# Tuning a minibinder against a bacterial methyltransferase

The target is a bacterial methylated-DNA--protein-cysteine methyltransferase: MYARIVTRIIESPVGPLHAGVTDPEKGGEVPGLCLLEFDSRPRLSQEKHDLERLLRCRLESEGDYETATPATDLLDDTQRQLAEYFAGNRKEFDINLTLPGTEHQERVWAELIQLPFGETISYEELSRRVGSSPRAVGGANGANRVPIIVPCHRVIAKDGTLGGFGGGLDTKRKLLEHEGALPAELFAS

The starting binder is a 66-residue helical protein: EEKLTKEEKEEALKLEDKFLNASEDRLAKMEDSEFMEIMMALNDFEDSPSKKTYEKLKEVVSKYMQ

The target site spans loop residues R41 to R43, helical H104 to R107 and Y123, the stretch from G131 to A143, and a glycine-rich region from A157 to L169. All structures and binding outcomes here come from computation, not measurement.

Each variant carries replacements in the binder and is compared with the baseline, the best design so far. The starting baseline has no reliable pose, so its contacts are unknown.

## The binder's helical framework

The first variant is D32E + L42I in helix 3, with P49V in the following loop. The modelled interaction gets weaker. No dependable pose emerges, leaving no contacts to explain why.

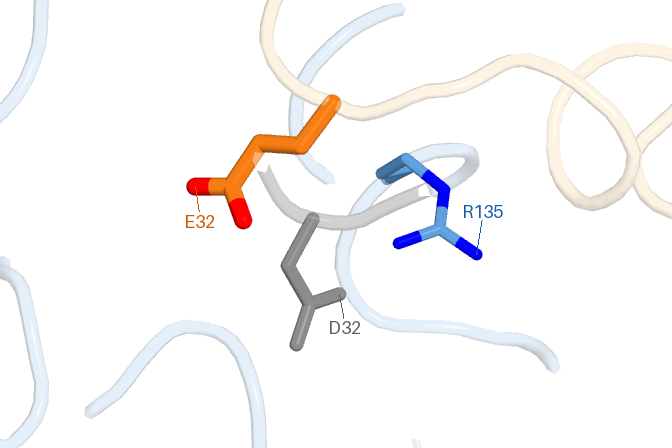
D32E near target R135, with the old side chain gray, the new one orange and target residues blue. Only one of the repeated predictions is pictured each time, with dashes for its possible hydrogen bonds; a bond that most other predictions lack is treated as absent in the text.

N21G + E46W removes a side chain from helix 1 and puts a bulky ring in helix 3. The modelled interaction weakens, and placement stays uncertain. Glycine may loosen the helix, though tryptophan could equally be responsible.

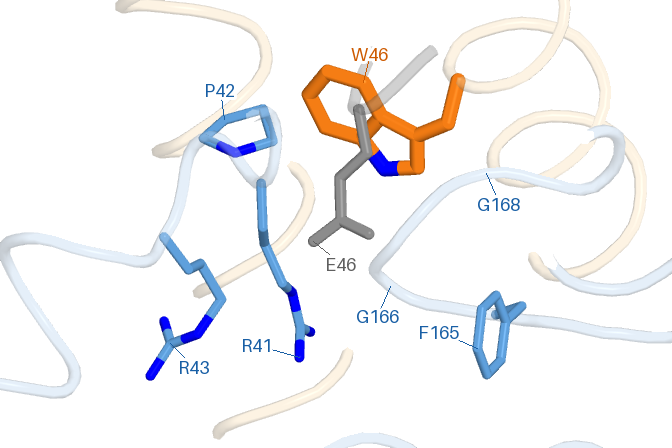
E46W beside target R41 to R43, F165, G166 and G168.

L13T + D17E in helix 1 comes with F35L in helix 3. The result is a weaker modelled interaction, still without a settled pose. Shrinking hydrophobic side chains may cost useful packing.

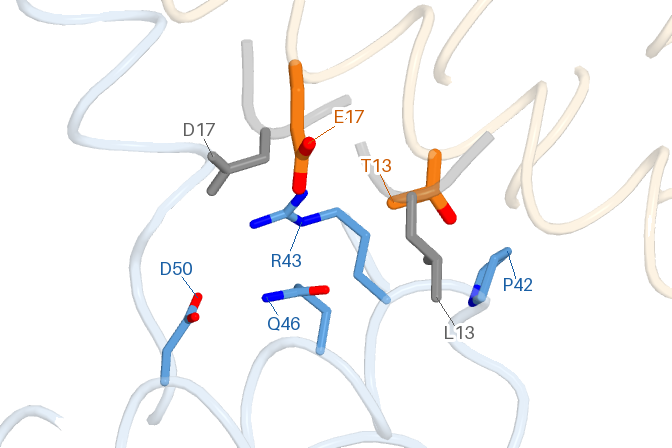
L13T + D17E near target P42, R43, Q46 and D50.

K9F + M30L + D32E + K56R touches helix 1, the loop before helix 3, helix 3 and helix 4. The modelled interaction gets stronger, and this becomes the baseline. A defined pose appears: F9 rests on target P42, the L30 backbone hydrogen-bonds to target R135, and E32 grazes that arginine. R56 makes no lasting contact. An aromatic ring against proline plausibly helps, while D32E's earlier showing suggests it is no guarantee of a gain.

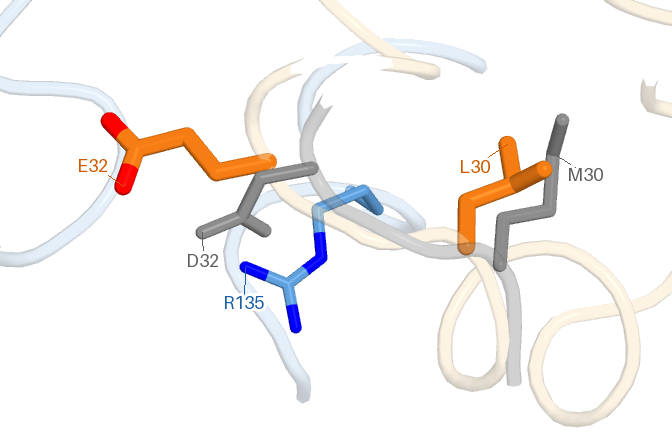
M30L + D32E beside target R135.

## Around target R43, R107 and L169

In F9D + E16H + N43T + D47H, the outgoing F9 covers target P42 and E16 forms a salt bridge with target R43. Binder N43 hydrogen-bonds to the backbone of target G163 and F165 and leans on L169, while D47 skims target G168 and L169. The modelled interaction becomes much weaker. The pose is no longer reliable, perhaps because ring packing, charge pairing and amide hydrogen bonds are disturbed together.

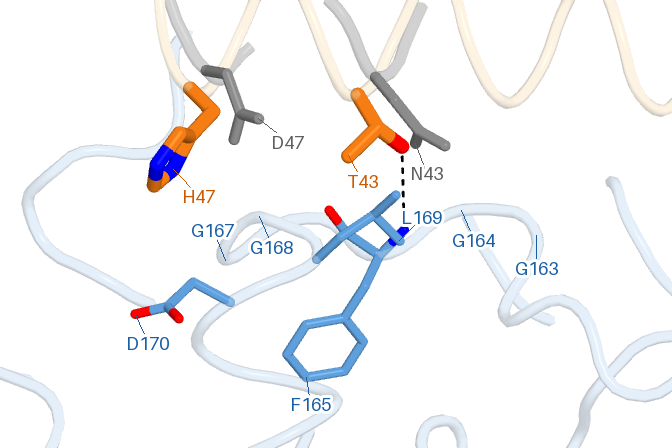
N43T + D47H along target G163 to D170.

Next is E24H + L30E + M39Q. E24, in helix 2, pairs with target R107, hydrogen-bonds to S132 and lies against H104 and A136. L30 bonds to target R135 through its backbone, and M39 brushes target Y123, G163 and G164. The modelled interaction weakens sharply, with no clear pose. Histidine probably cannot stand in for the carboxylate at 24, although the other replacements may contribute.

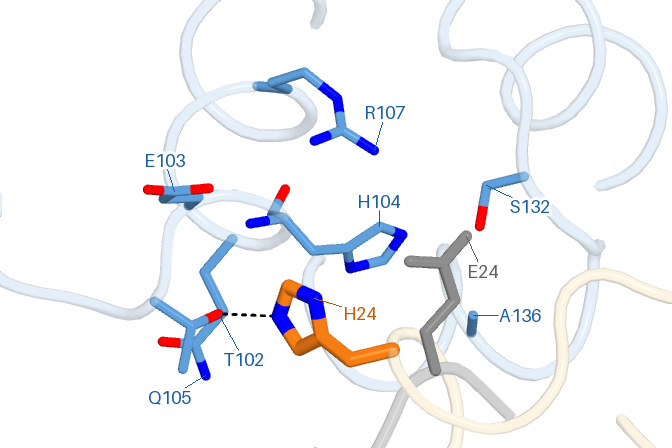
E24H among target H104, R107, S132 and A136.

E37D + D47E + V61I is conservative throughout. E37 and V61 have no regular target partner, and D47 only just reaches target G168 and L169. The modelled interaction strengthens, so all three enter the baseline. E47 now lies against target G168 and hydrogen-bonds to the L169 backbone, while D37 and I61 stay out of contact. Glutamate's extra reach is a likely, though not isolated, cause.

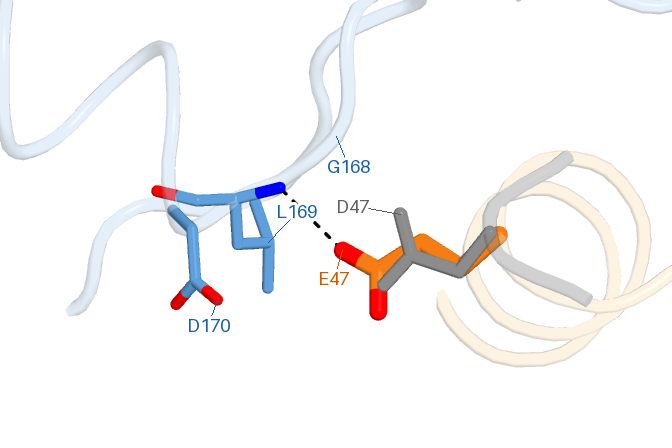
D47E beside target G168, L169 and D170.

E24Q + L27W + E47M alters that glutamate, the E24 paired with target R107, and L27, which sits on target A136. A much weaker modelled interaction follows, and the pose becomes uncertain. Glutamine keeps glutamate's shape without its charge, again suggesting that the salt bridge matters, but tryptophan could also crowd A136.

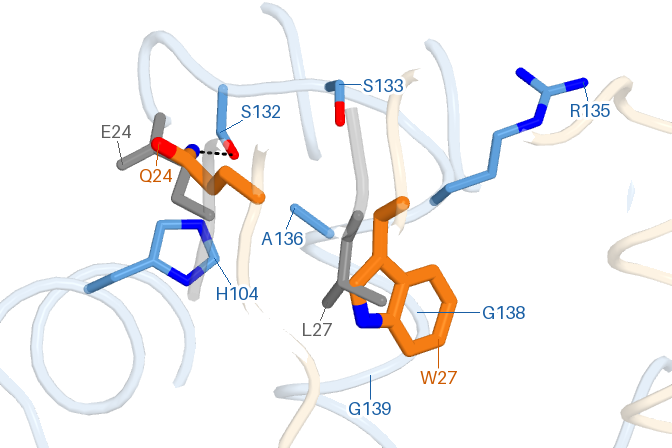
E24Q + L27W near target H104, S132, R135 and A136.

## Target R135 and neighboring surfaces

In E16F + K18Y + L30M + F35Y, E16 is the partner of target R43 and K18 has no steady contact. L30 and F35 both meet target R135, with F35 also against G138. The modelled interaction gets far weaker, leaving no trustworthy pose. The missing acid or a poorly accommodated tyrosine hydroxyl could explain it.

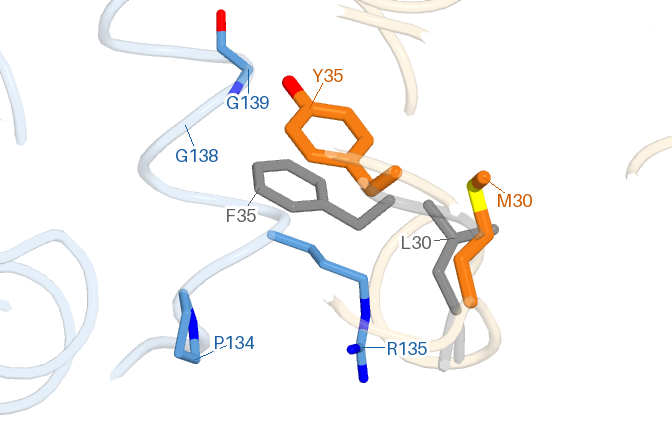
F35Y + L30M by target P134, R135, G138 and G139.

F9M + E16R replaces the ring on target P42 and the acid paired with target R43. Here the modelled interaction is greatly weakened and the placement unresolved. Arginine facing arginine should repel, and every replacement tried at 16 removes the negative charge, though position 9 changes too.

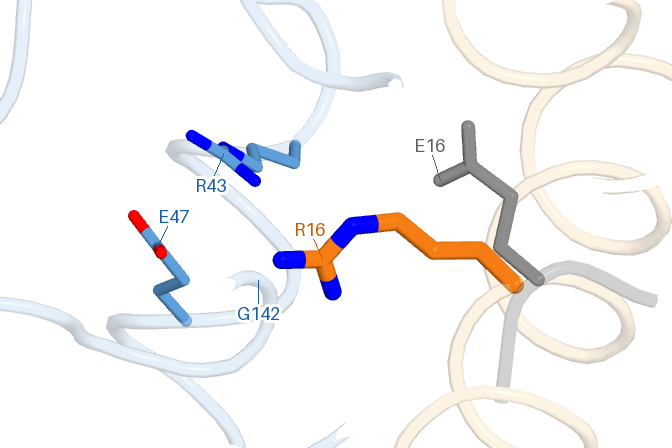
E16R near target R43, E47 and G142.

A22G + M36Y changes a loop residue and a helix 3 residue, neither in steady contact with the target. The modelled interaction gets much stronger, giving a new baseline. Y36 settles against target A157, while G22 remains out of contact. F19 gains packing with target G138, L30 with R135 and F35 with Y123, whereas E47 loses its hold on target G168 and L169. The binder seems to reseat itself, through the added ring, a more flexible loop, or both.

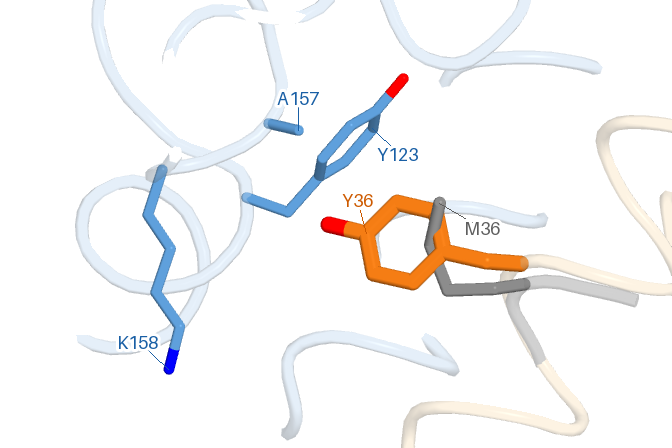
M36Y beside target Y123, A157 and K158.

## Helix 3 and the flanking contacts

L27V + M39Y + N43Q + D44N involves L27 on target A136, M39 on target Y123 and G163, N43 bonded to the target's glycine-rich loop, and the unengaged D44. The modelled interaction weakens greatly, and no firm pose remains. Backbone hydrogen bonds demand precise geometry, which glutamine may overshoot, and tyrosine may fit poorly at 39.

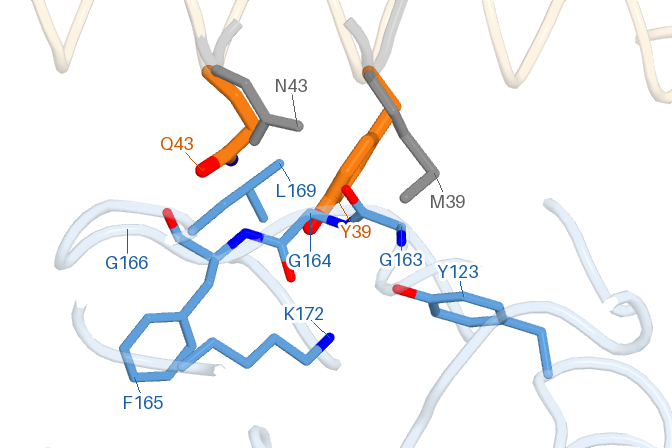
N43Q + M39Y overlaid on the baseline pose, near target Y123, G163 to G166 and L169.

E24L + L27W + F35Q + M39W replaces the partner of target R107 and the hydrophobic residues lying on target A136, R135, G138, Y123 and G163. This gives a far weaker modelled interaction without a definite pose. Plausibly, the lost charge and ring remove attractions while the tryptophans obstruct a close fit.

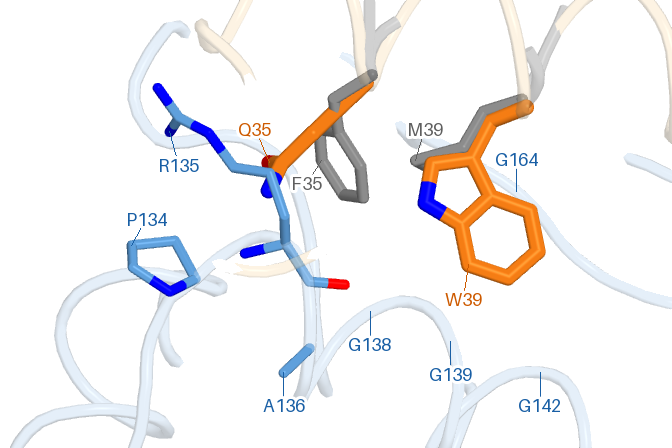
M39W + F35Q overlaid on the baseline pose, near target P134 to G139, G142 and G164.

In L27I + Y36F + F45D + E46P, L27 touches target A136 and Y36 target A157. F45 grazes target P42, and E46 lies against target R41 and P42, forming a salt bridge with R41. The modelled interaction drops to a much weaker level, with no secure pose. Proline removes that charge and probably distorts helix 3, so little can be concluded about Y36's hydroxyl.

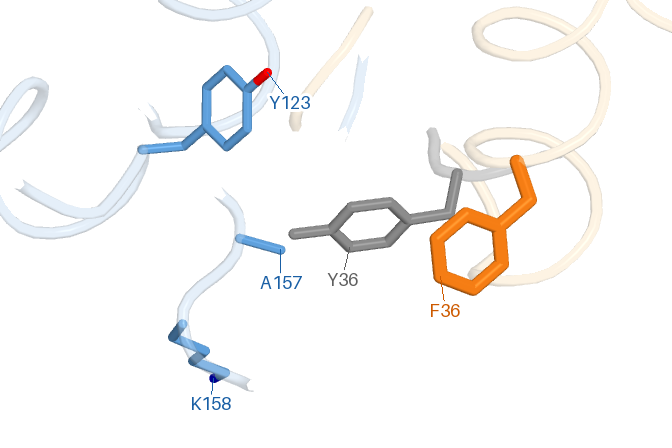
Y36F overlaid on the baseline pose, beside target Y123, A157 and K158.

F19Y + L20Q + F45S + E46R revisits 45 and 46, along with F19 on target G138 and G139 and L20 on target R43 and G142. Again the modelled interaction is far weaker and the pose indeterminate. Polar groups may be costly against the exposed glycine backbone, and R46 would face the like charge of target R41.

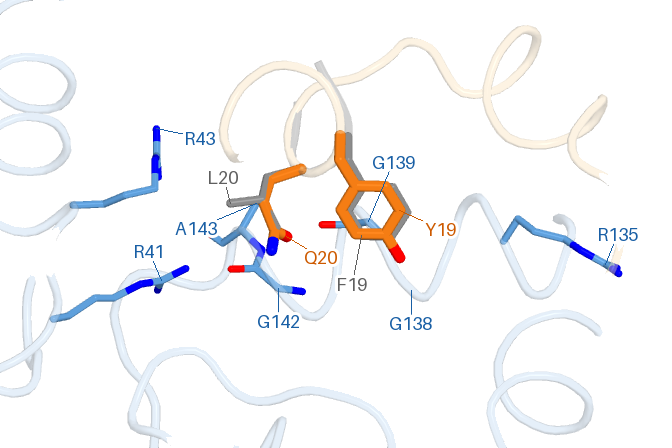
L20Q + F19Y near target R43, G138, G139 and G142.

N21L + E32P + F35L + M39E replaces N21, hydrogen-bonded to target Q105, and E32, which lies along target R135 and pairs with K158. It also changes F35 and M39, both against target Y123. The modelled interaction gets much weaker, and the binder cannot be placed reliably. Lost polar pairings, a smaller side chain at 35 and a buried charge at 39 are all possible causes.

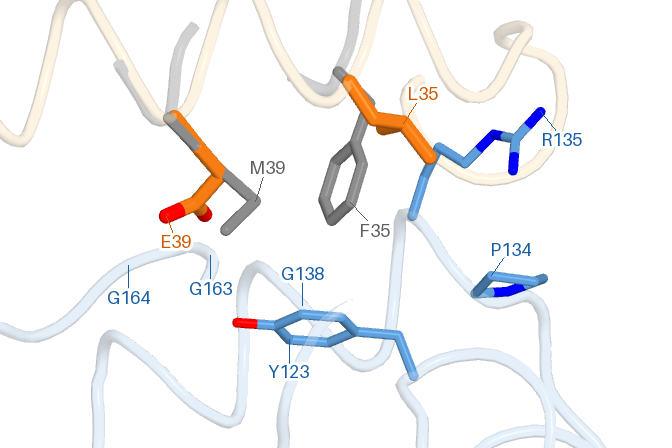
M39E + F35L overlaid on the baseline pose, near target Y123, R135, G138 and G163.

## What the target wants

The best design carries K9F + A22G + M30L + D32E + M36Y + E37D + D47E + K56R + V61I, and its modelled interaction is much stronger than the start's, with a well-defined interface.

Its sequence is: EEKLTKEEFEEALKLEDKFLNGSEDRLAKLEESEFYDIMMALNDFEESPSKKTYERLKEVISKYMQ

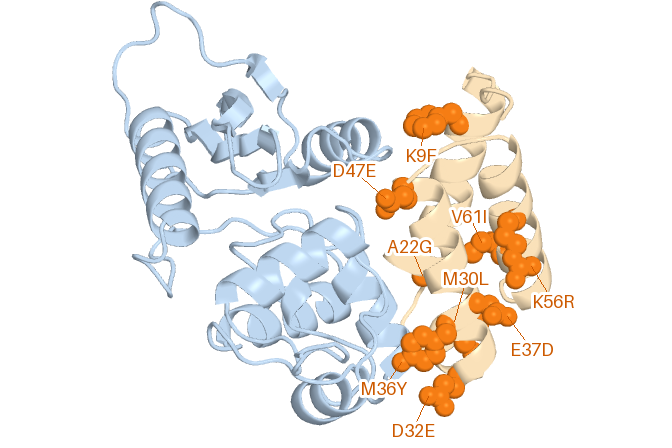
The final complex, with the target pale blue, the binder pale orange and side chains differing from the start as orange spheres.

Because replacements come in groups, preferences at single positions are inferences. The predictions favor acids facing the target's basic residues: binder E16 and D17 at R43, E24 at R107, E32 at K158 and E46 at R41.

They also favor close hydrophobic packing, with binder F19, L20, L27, L30, F35 and M39 covering the target's R135 to G142 stretch, Y123 and G163. Aromatic F9 and Y36 suit target P42 and A157. Short amides supply hydrogen bonds, from binder N43 to the target's G163 and F165 backbone and from N21 to target Q105.

The predictions disfavor variants that neutralize or reverse those acids, put bulky rings at 27 or 39, make the packing residues polar, or introduce proline into helix 3.